Antibody replacements against a DUF1659 domain-containing protein

The target is a DUF1659 domain-containing protein from Bacillaceae.

Target sequence: MAVMSNPYDTRLILVFYVGDDEDGNPIERSKTFSRVKPTATDEDLYQVAQALASLQTHLLVETERADRATLINIE

Starting antibody Fv, numbered sequentially along each chain: VH: QVQLQESGPGLVAPSQSLSITCTVSGFSLTKHGVNWVRQPPGKGLEWLGMIYKTGNLFYNSALKSRLSISKDNSKSQVFLKMNSLHTDDTARYYCARMGGGGFAYWGQGTTVTVSS VL: DIVLTQSPASLSASVGETVTITCRASGNIYNNLAWYQQKQGKSPQLLVYYASNLADGVPSRFSGSGSGTQYSLKINSLQPDDFGSYYCQHLLSFPLTFGGGTKLEIK

Structure prediction before any mutation:
Amino acid sequence: MAVMSNPYDTRLILVFYVGDDEDGNPIERSKTFSRVKPTATDEDLYQVAQALASLQTHLLVETERADRATLINIE
Amino acid sequence: QVQLQESGPGLVAPSQSLSITCTVSGFSLTKHGVNWVRQPPGKGLEWLGMIYKTGNLFYNSALKSRLSISKDNSKSQVFLKMNSLHTDDTARYYCARMGGGGFAYWGQGTTVTVSS
Amino acid sequence: DIVLTQSPASLSASVGETVTITCRASGNIYNNLAWYQQKQGKSPQLLVYYASNLADGVPSRFSGSGSGTQYSLKINSLQPDDFGSYYCQHLLSFPLTFGGGTKLEIK
Repeated sequence: MAVMSNPYDTRLILVFYVGDDEDGNPIERSKTFSRVKPTATDEDLYQVAQALASLQTHLLVETERADRATLINIE
Repeated sequence: QVQLQESGPGLVAPSQSLSITCTVSGFSLTKHGVNWVRQPPGKGLEWLGMIYKTGNLFYNSALKSRLSISKDNSKSQVFLKMNSLHTDDTARYYCARMGGGGFAYWGQGTTVTVSS
Repeated sequence: DIVLTQSPASLSASVGETVTITCRASGNIYNNLAWYQQKQGKSPQLLVYYASNLADGVPSRFSGSGSGTQYSLKINSLQPDDFGSYYCQHLLSFPLTFGGGTKLEIK
């Protein structure tokens, strides 16, 4: 059996701290960028996240990468 | 009631390492980040770094090569380690938590003296 | 990194006077500014957040104002309990730097 991973969906997710609710818990806002090339490196995605964060005024507290792939038997 | 309390070594020799523990109560480290701030005697406040609720880390760029922040969520403890101490690192060290758009909660601070 | 410059570095004033402390940022911080009071030997206490919002329990004689790169803390009708040091801090982006402080002494 020969199984190959076929990446098809990569997303860059930026999480911003935007204030506290009435109970004092942090409120977060996420921005998701889809259609990211699956071959993009983590270093490049992090630099893009920093550049995007500089275009707005809330504190960037997480930079996340989400990847999905199908597993295919190629035998 | 949110509380933070720092515990540190007091006196440390130059070139050695500093370790400070911030013990928190009234909130969970899985829901809130913690900041470190220091204040040399007679001087102003200097932000050192933050560990976010997820464990993500942010450091003062001038000190980043010497700083390490970590935590143990189950013990409600945050740790600050600073290597290669100089006498200029003599300061009161605080941990603080964000609230509302500023640091709303502070510990009492612990004084660290770096002297031979 | 954004640098905050506070002025004056020290200030003497009488009870009942009104004083203003300024904080100038090296770049626009979009009202992401906090003010703190620190009494001798004590931890800092948050006074103002988002440039102009008073923190809980802060007397209304304190007020924050400003925008862009220039911000001010105003203390009306000084009380004996108001002497100490005052610090601004920006929270736009990491690092979350503080201003150099203003020492307020009551005559």

All structures and effects described here are computed, with none measured by experiment.

1. What does heavy H32N do in CDR-H1, where the histidine rests against target Pro26? Result: The replacement is predicted to improve binding and becomes the baseline. Asparagine keeps that contact and adds a hydrogen bond to the backbone of target Gly24, while heavy Tyr52 now reaches Pro26 too. The smaller amide probably suits this exposed backbone better than a ring does.

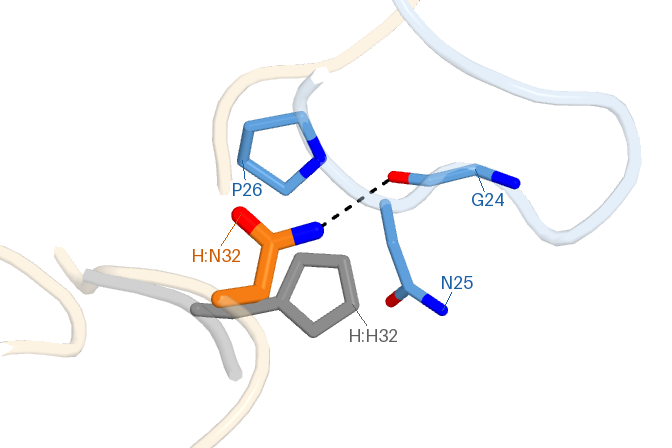
Heavy H32N beside target Gly24, Asn25 and Pro26, with the old side chain gray, the new one orange and target residues blue. Each close-up shows one of several predicted models, with close polar atoms joined by dashes; the text goes by what most predictions agree on, which may be fewer bonds.

2. Heavy Lys31 in CDR-H1 lies against target Asn25, and heavy Phe58 in CDR-H2 against target Val61. What follows from K31Q with F58L? Result: The modelled interface deteriorates sharply. Both new side chains only graze the target, and heavy Asn32 and Tyr52 lose their newly gained contacts. This pair alone cannot show which replacement is responsible.

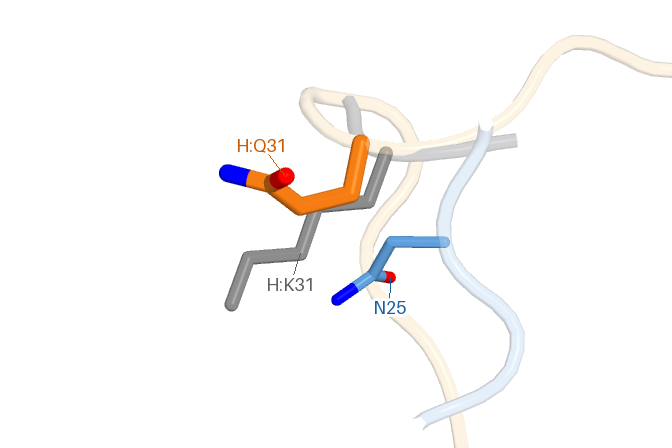
Heavy K31Q with target Asn25.

3. Heavy Asn56 in CDR-H2 hydrogen-bonds to the backbone of target Val61 and touches Glu62. How does N56Y fare? Result: It comes out far behind in the prediction. Tyrosine lies against target Glu62 and Thr63, but the backbone bond disappears, as does light Leu96's contact with target Leu59. Added surface apparently cannot substitute for a short, well-placed polar group.

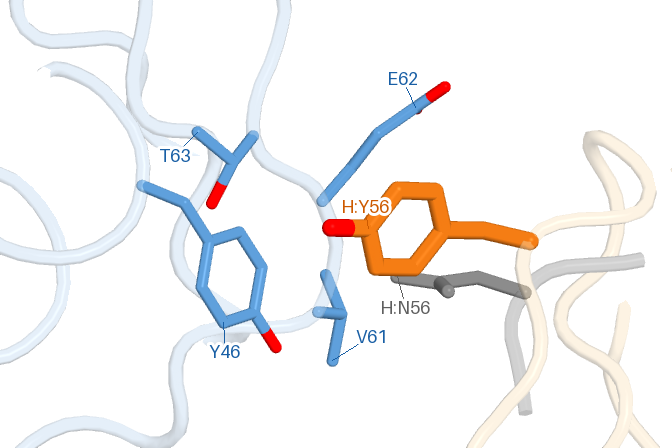
Heavy N56Y with target Tyr46, Val61, Glu62 and Thr63.

4. What about heavy F58L alone, replacing the ring that meets target Val61? Result: It is predicted to weaken binding greatly, so it suffices for a loss like that of variant 2. Leucine leaves Val61 and only brushes target Tyr46, while heavy Asn32 and Tyr52 lose touch with target Pro26. Hydrophobicity seems insufficient without the ring's reach and flat face.

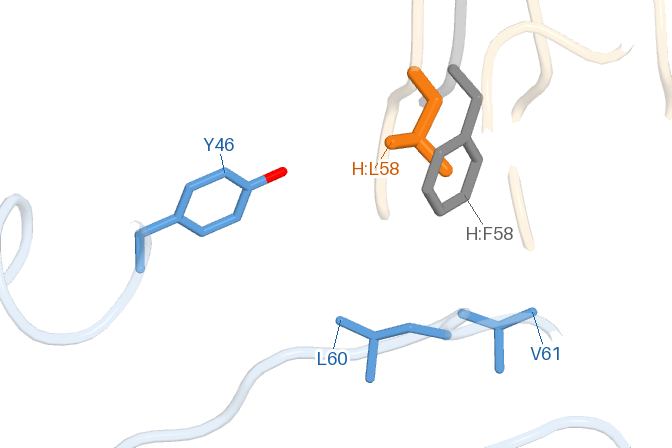
Heavy F58L with target Tyr46, Leu60 and Val61.

5. Heavy Gly99 in CDR-H3 grazes target Asp20, and light Tyr30 in CDR-L1 leans on target Thr57. What happens with heavy G99I and light Y30F? Result: Predicted binding is essentially unchanged, and the baseline stays. Isoleucine meets target Asp20 and Gly24, and phenylalanine still covers Thr57. Heavy Asn32, however, trades its Gly24 and Pro26 contacts for a hydrogen bond to target Asn25, so gains and losses may cancel.

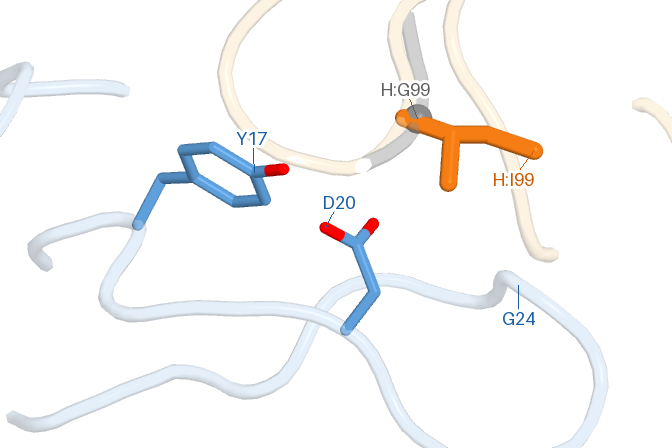
Heavy G99I with target Tyr17, Asp20 and Gly24.

6. In CDR-L1, light Tyr30 contacts target Thr57, which light Asn32 scarcely reaches. What do Y30W and N32Y change? Result: The variant comes out level in the prediction and is not kept. Both rings settle against Thr57, suggesting that this target loop tolerates aromatic bulk without rewarding it.

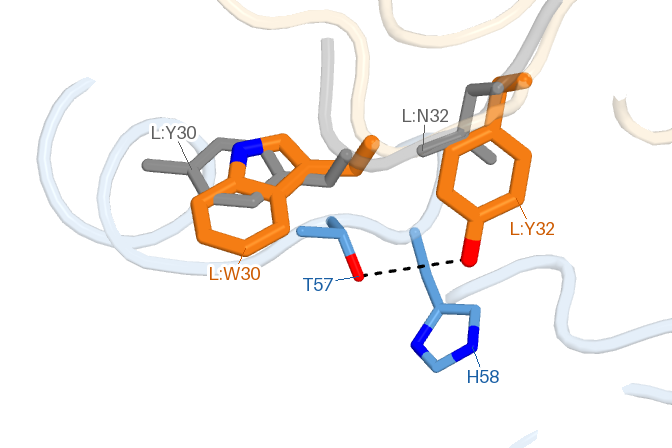
Light N32Y and Y30W with target Thr57 and His58.

7. Heavy Phe58 meets target Val61, and light Leu96 in CDR-L3 meets target Leu59. How do heavy F58N and light L96V perform together? Result: They are predicted to impair binding severely. No reliable placement emerges, so new contacts cannot be described. Shrinking two side chains that cover hydrophobic strand residues is a plausible cause.

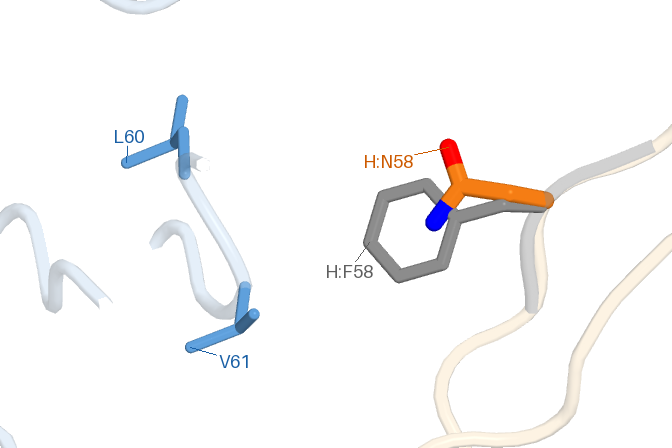
Heavy F58N, laid onto the earlier design's pose, with target Leu60 and Val61.

8. Heavy Asn56 bonds to the backbone of target Val61, beside acidic Glu62. What does N56R bring? Result: The variant falls far behind in the prediction, and its position on the target is uncertain. Since tyrosine also fares badly here, the site probably favors asparagine's short reach, even over a complementary charge.

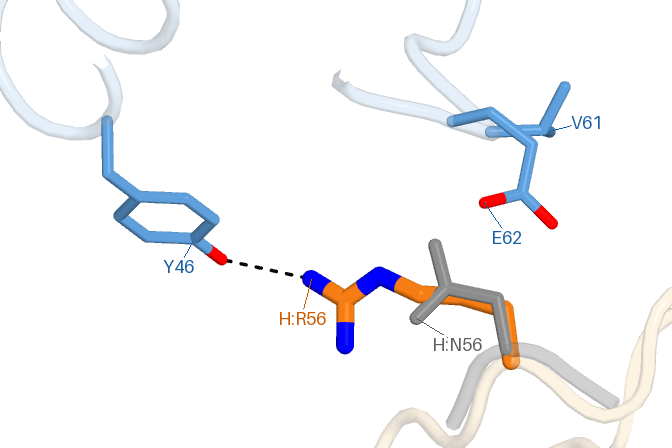
Heavy N56R with target Tyr46, Val61 and Glu62.

9. Heavy Asn32 engages target Gly24 and Pro26, while light Leu91 in CDR-L3 skims target Leu59. What comes of heavy N32H with light L91F? Result: The modelled interface deteriorates. Histidine retains Pro26 but loses the Gly24 bond, and phenylalanine still only skims Leu59. Light Asn32 gains a bond to the target's Thr57 backbone, but heavy Tyr52 releases Pro26 and light Leu96 releases Leu59. Undoing the first replacement likely contributes.

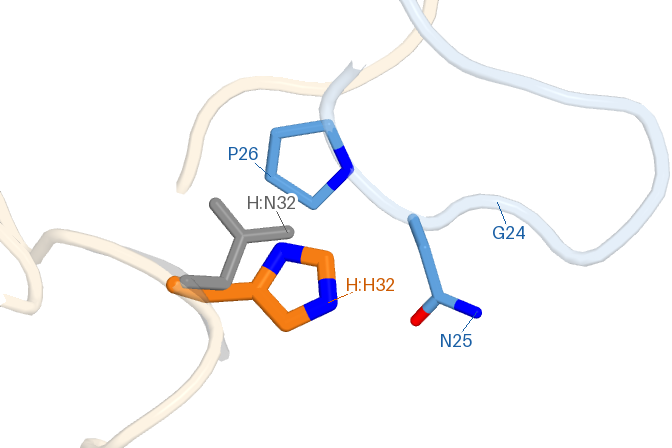
Heavy N32H with target Gly24, Asn25 and Pro26.

10. Heavy Thr54 in CDR-H2 hydrogen-bonds to target Glu62, and heavy Arg97 in CDR-H3 brushes target Gly24. What is the effect of T54P with R97W? Result: Binding is predicted to weaken greatly. Proline touches Glu62 but cannot donate a hydrogen bond, and tryptophan finds no lasting partner. Heavy Asn32 also lets go of Gly24 and Pro26. Either replacement could be responsible.

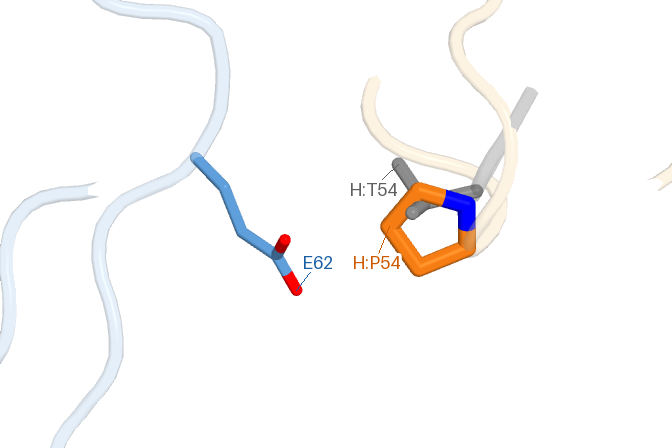
Heavy T54P with target Glu62.

11. Light Tyr30 and light Leu92, the latter in CDR-L3, both rest against target Thr57. Where do Y30I and L92Q lead? Result: The variant comes out behind in the prediction. Isoleucine contacts target Gln56 and Thr57, bonding to Thr57 through its backbone, and glutamine bonds to the Gln56 backbone. These gains do not explain the decline, though position 92 leaving Thr57 and heavy Tyr52 leaving target Pro26 might.

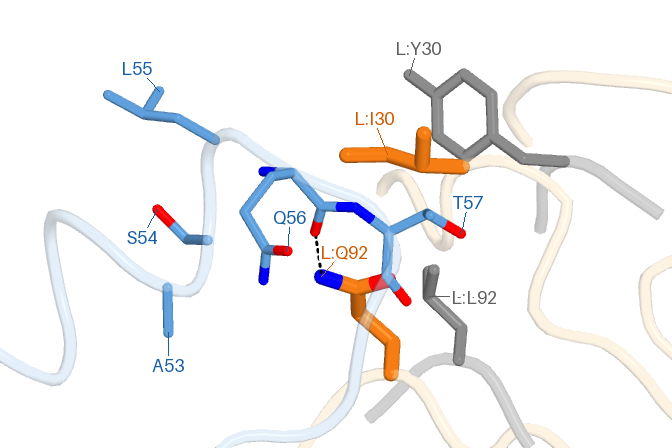
Light L92Q and Y30I with target Ala53, Ser54, Leu55, Gln56 and Thr57.

12. Light Asn32 and Leu91 make only glancing contact with target Thr57 and Leu59, respectively. What do N32K and L91F do? Result: The pair is predicted to strengthen binding and joins the baseline. Lysine lies along Thr57, hydrogen-bonding to its backbone and to target His58. Phenylalanine remains marginal, heavy Tyr52 gains target Tyr17, and light Leu96 loses Leu59. The contacts point to lysine's long polar reach, although neither replacement is tested alone.

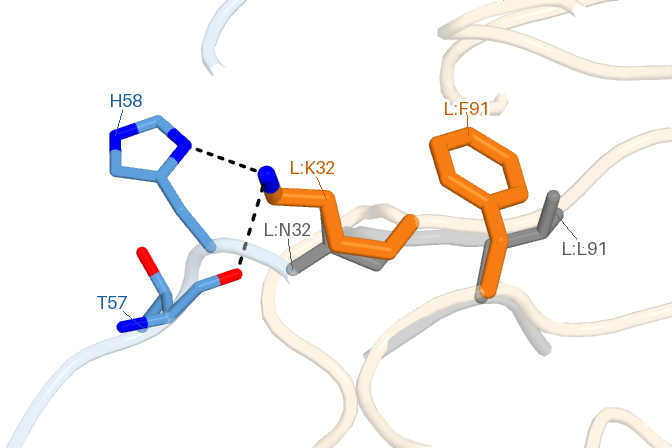
Light N32K and L91F with target Thr57 and His58.

13. Heavy Thr54 bonds to target Glu62, and heavy Phe58 covers target Val61. How does T54M with F58P turn out? Result: The modelled interface deteriorates badly. Methionine touches Glu62 but bonds only through its backbone, and proline makes no stable contact. Heavy Asn56 gains contacts with Val61 and Glu62, while heavy Tyr52 and Gly100 lose target Tyr17. Removing the ring again is a likely contributor.

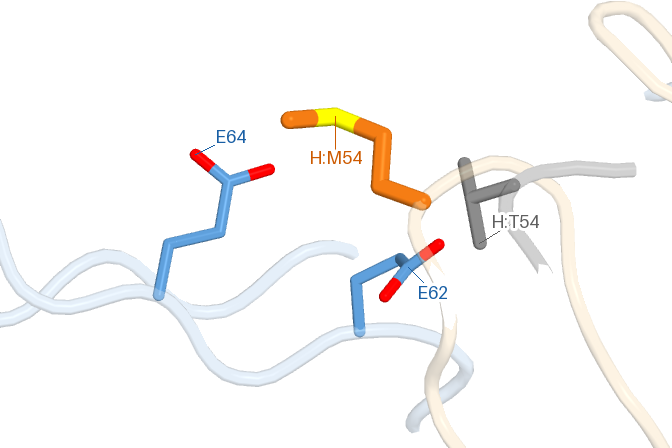
Heavy T54M with target Glu62 and Glu64.

14. In CDR-H3, heavy Gly100 makes backbone hydrogen bonds to target Tyr17 and Asp20, and heavy Gly101 hardly reaches Asp20. What do G100L and G101S yield? Result: The modelled interface improves, and both enter the baseline. Leucine preserves those bonds while nestling against target Tyr17, Val18, Gly19 and Leu59. Serine bonds to Asp20 through both backbone and side chain. Heavy Arg97 gains a bond to the target's Asp23 backbone, and light Phe94 and Leu96 pick up target Val61 and Leu59, respectively. Together the replacements appear to fill space that the glycines leave empty.

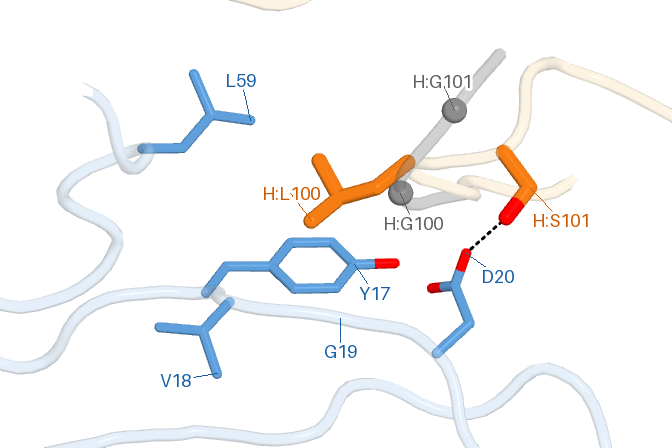
Heavy G100L and G101S with target Tyr17, Val18, Gly19, Asp20 and Leu59.

15. Heavy Tyr52 in CDR-H2 touches target Tyr17, Pro26, Glu28 and Val61 and hydrogen-bonds to Glu28, while light Ser93 in CDR-L3 grazes target Leu59. What follows from heavy Y52N with light S93W? Result: The pair is predicted to impair binding severely, with no dependable arrangement of the complex. Losing so well-connected a tyrosine could explain this, though the tryptophan may also interfere.

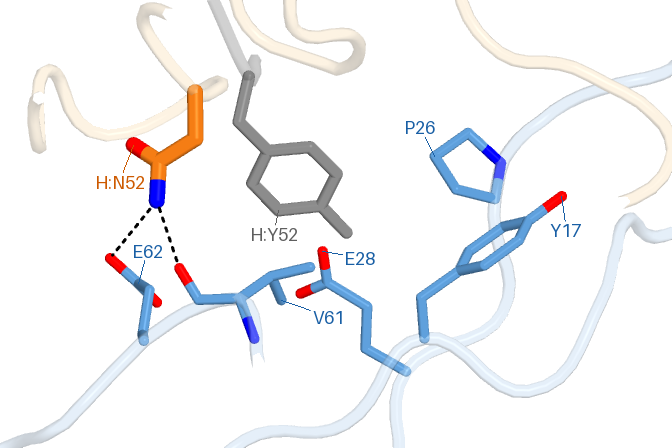
Heavy Y52N with target Tyr17, Pro26, Glu28, Val61 and Glu62.

The best design is variant 14, carrying heavy H32N, G100L and G101S with light N32K and L91F. It comes out far ahead of the start in the prediction, with a confidently modelled interface.

Final sequence: VH: QVQLQESGPGLVAPSQSLSITCTVSGFSLTKNGVNWVRQPPGKGLEWLGMIYKTGNLFYNSALKSRLSISKDNSKSQVFLKMNSLHTDDTARYYCARMGLSGFAYWGQGTTVTVSS VL: DIVLTQSPASLSASVGETVTITCRASGNIYNKLAWYQQKQGKSPQLLVYYASNLADGVPSRFSGSGSGTQYSLKINSLQPDDFGSYYCQHFLSFPLTFGGGTKLEIK

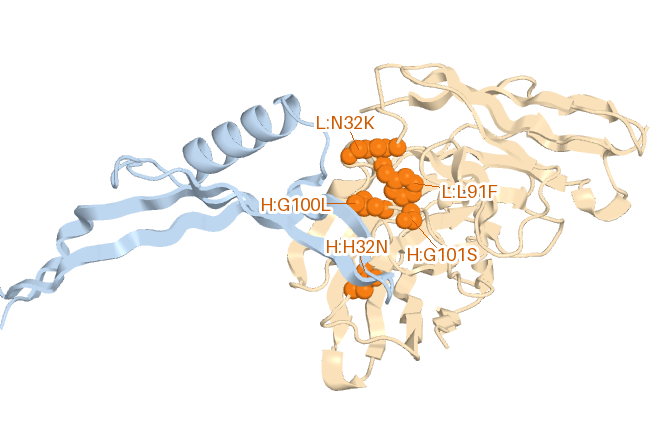
The final complex, with the target pale blue, the binder pale orange and side chains that differ from the start as orange spheres.

What does this target want? The predictions favor hydrophobic cover over its strand residues Tyr17, Leu59 and Val61, supplied by aromatic heavy Tyr52, heavy Phe58 and light Phe94, along with heavy Met98, heavy Leu100 and light Leu96. They also favor short amides at heavy 32 and 56, bonding to the target backbone at Gly24 and Val61.

The target's acidic Asp20, Glu28 and Glu62 pair with hydroxyls on heavy Ser101, Tyr52 and Thr54, and Glu28 forms a salt bridge with heavy Lys53. At the target's Thr57–His58 loop, the favored design has a long hydrogen-bond donor, light Lys32, beside light Leu92 and a ring at light 30.

The predictions argue most clearly against removing the ring at heavy 58 or enlarging heavy 56. Replacing heavy Tyr52 or Thr54 also looks risky, though only paired replacements support this, and extra aromatic bulk against target Thr57 brings no predicted gain.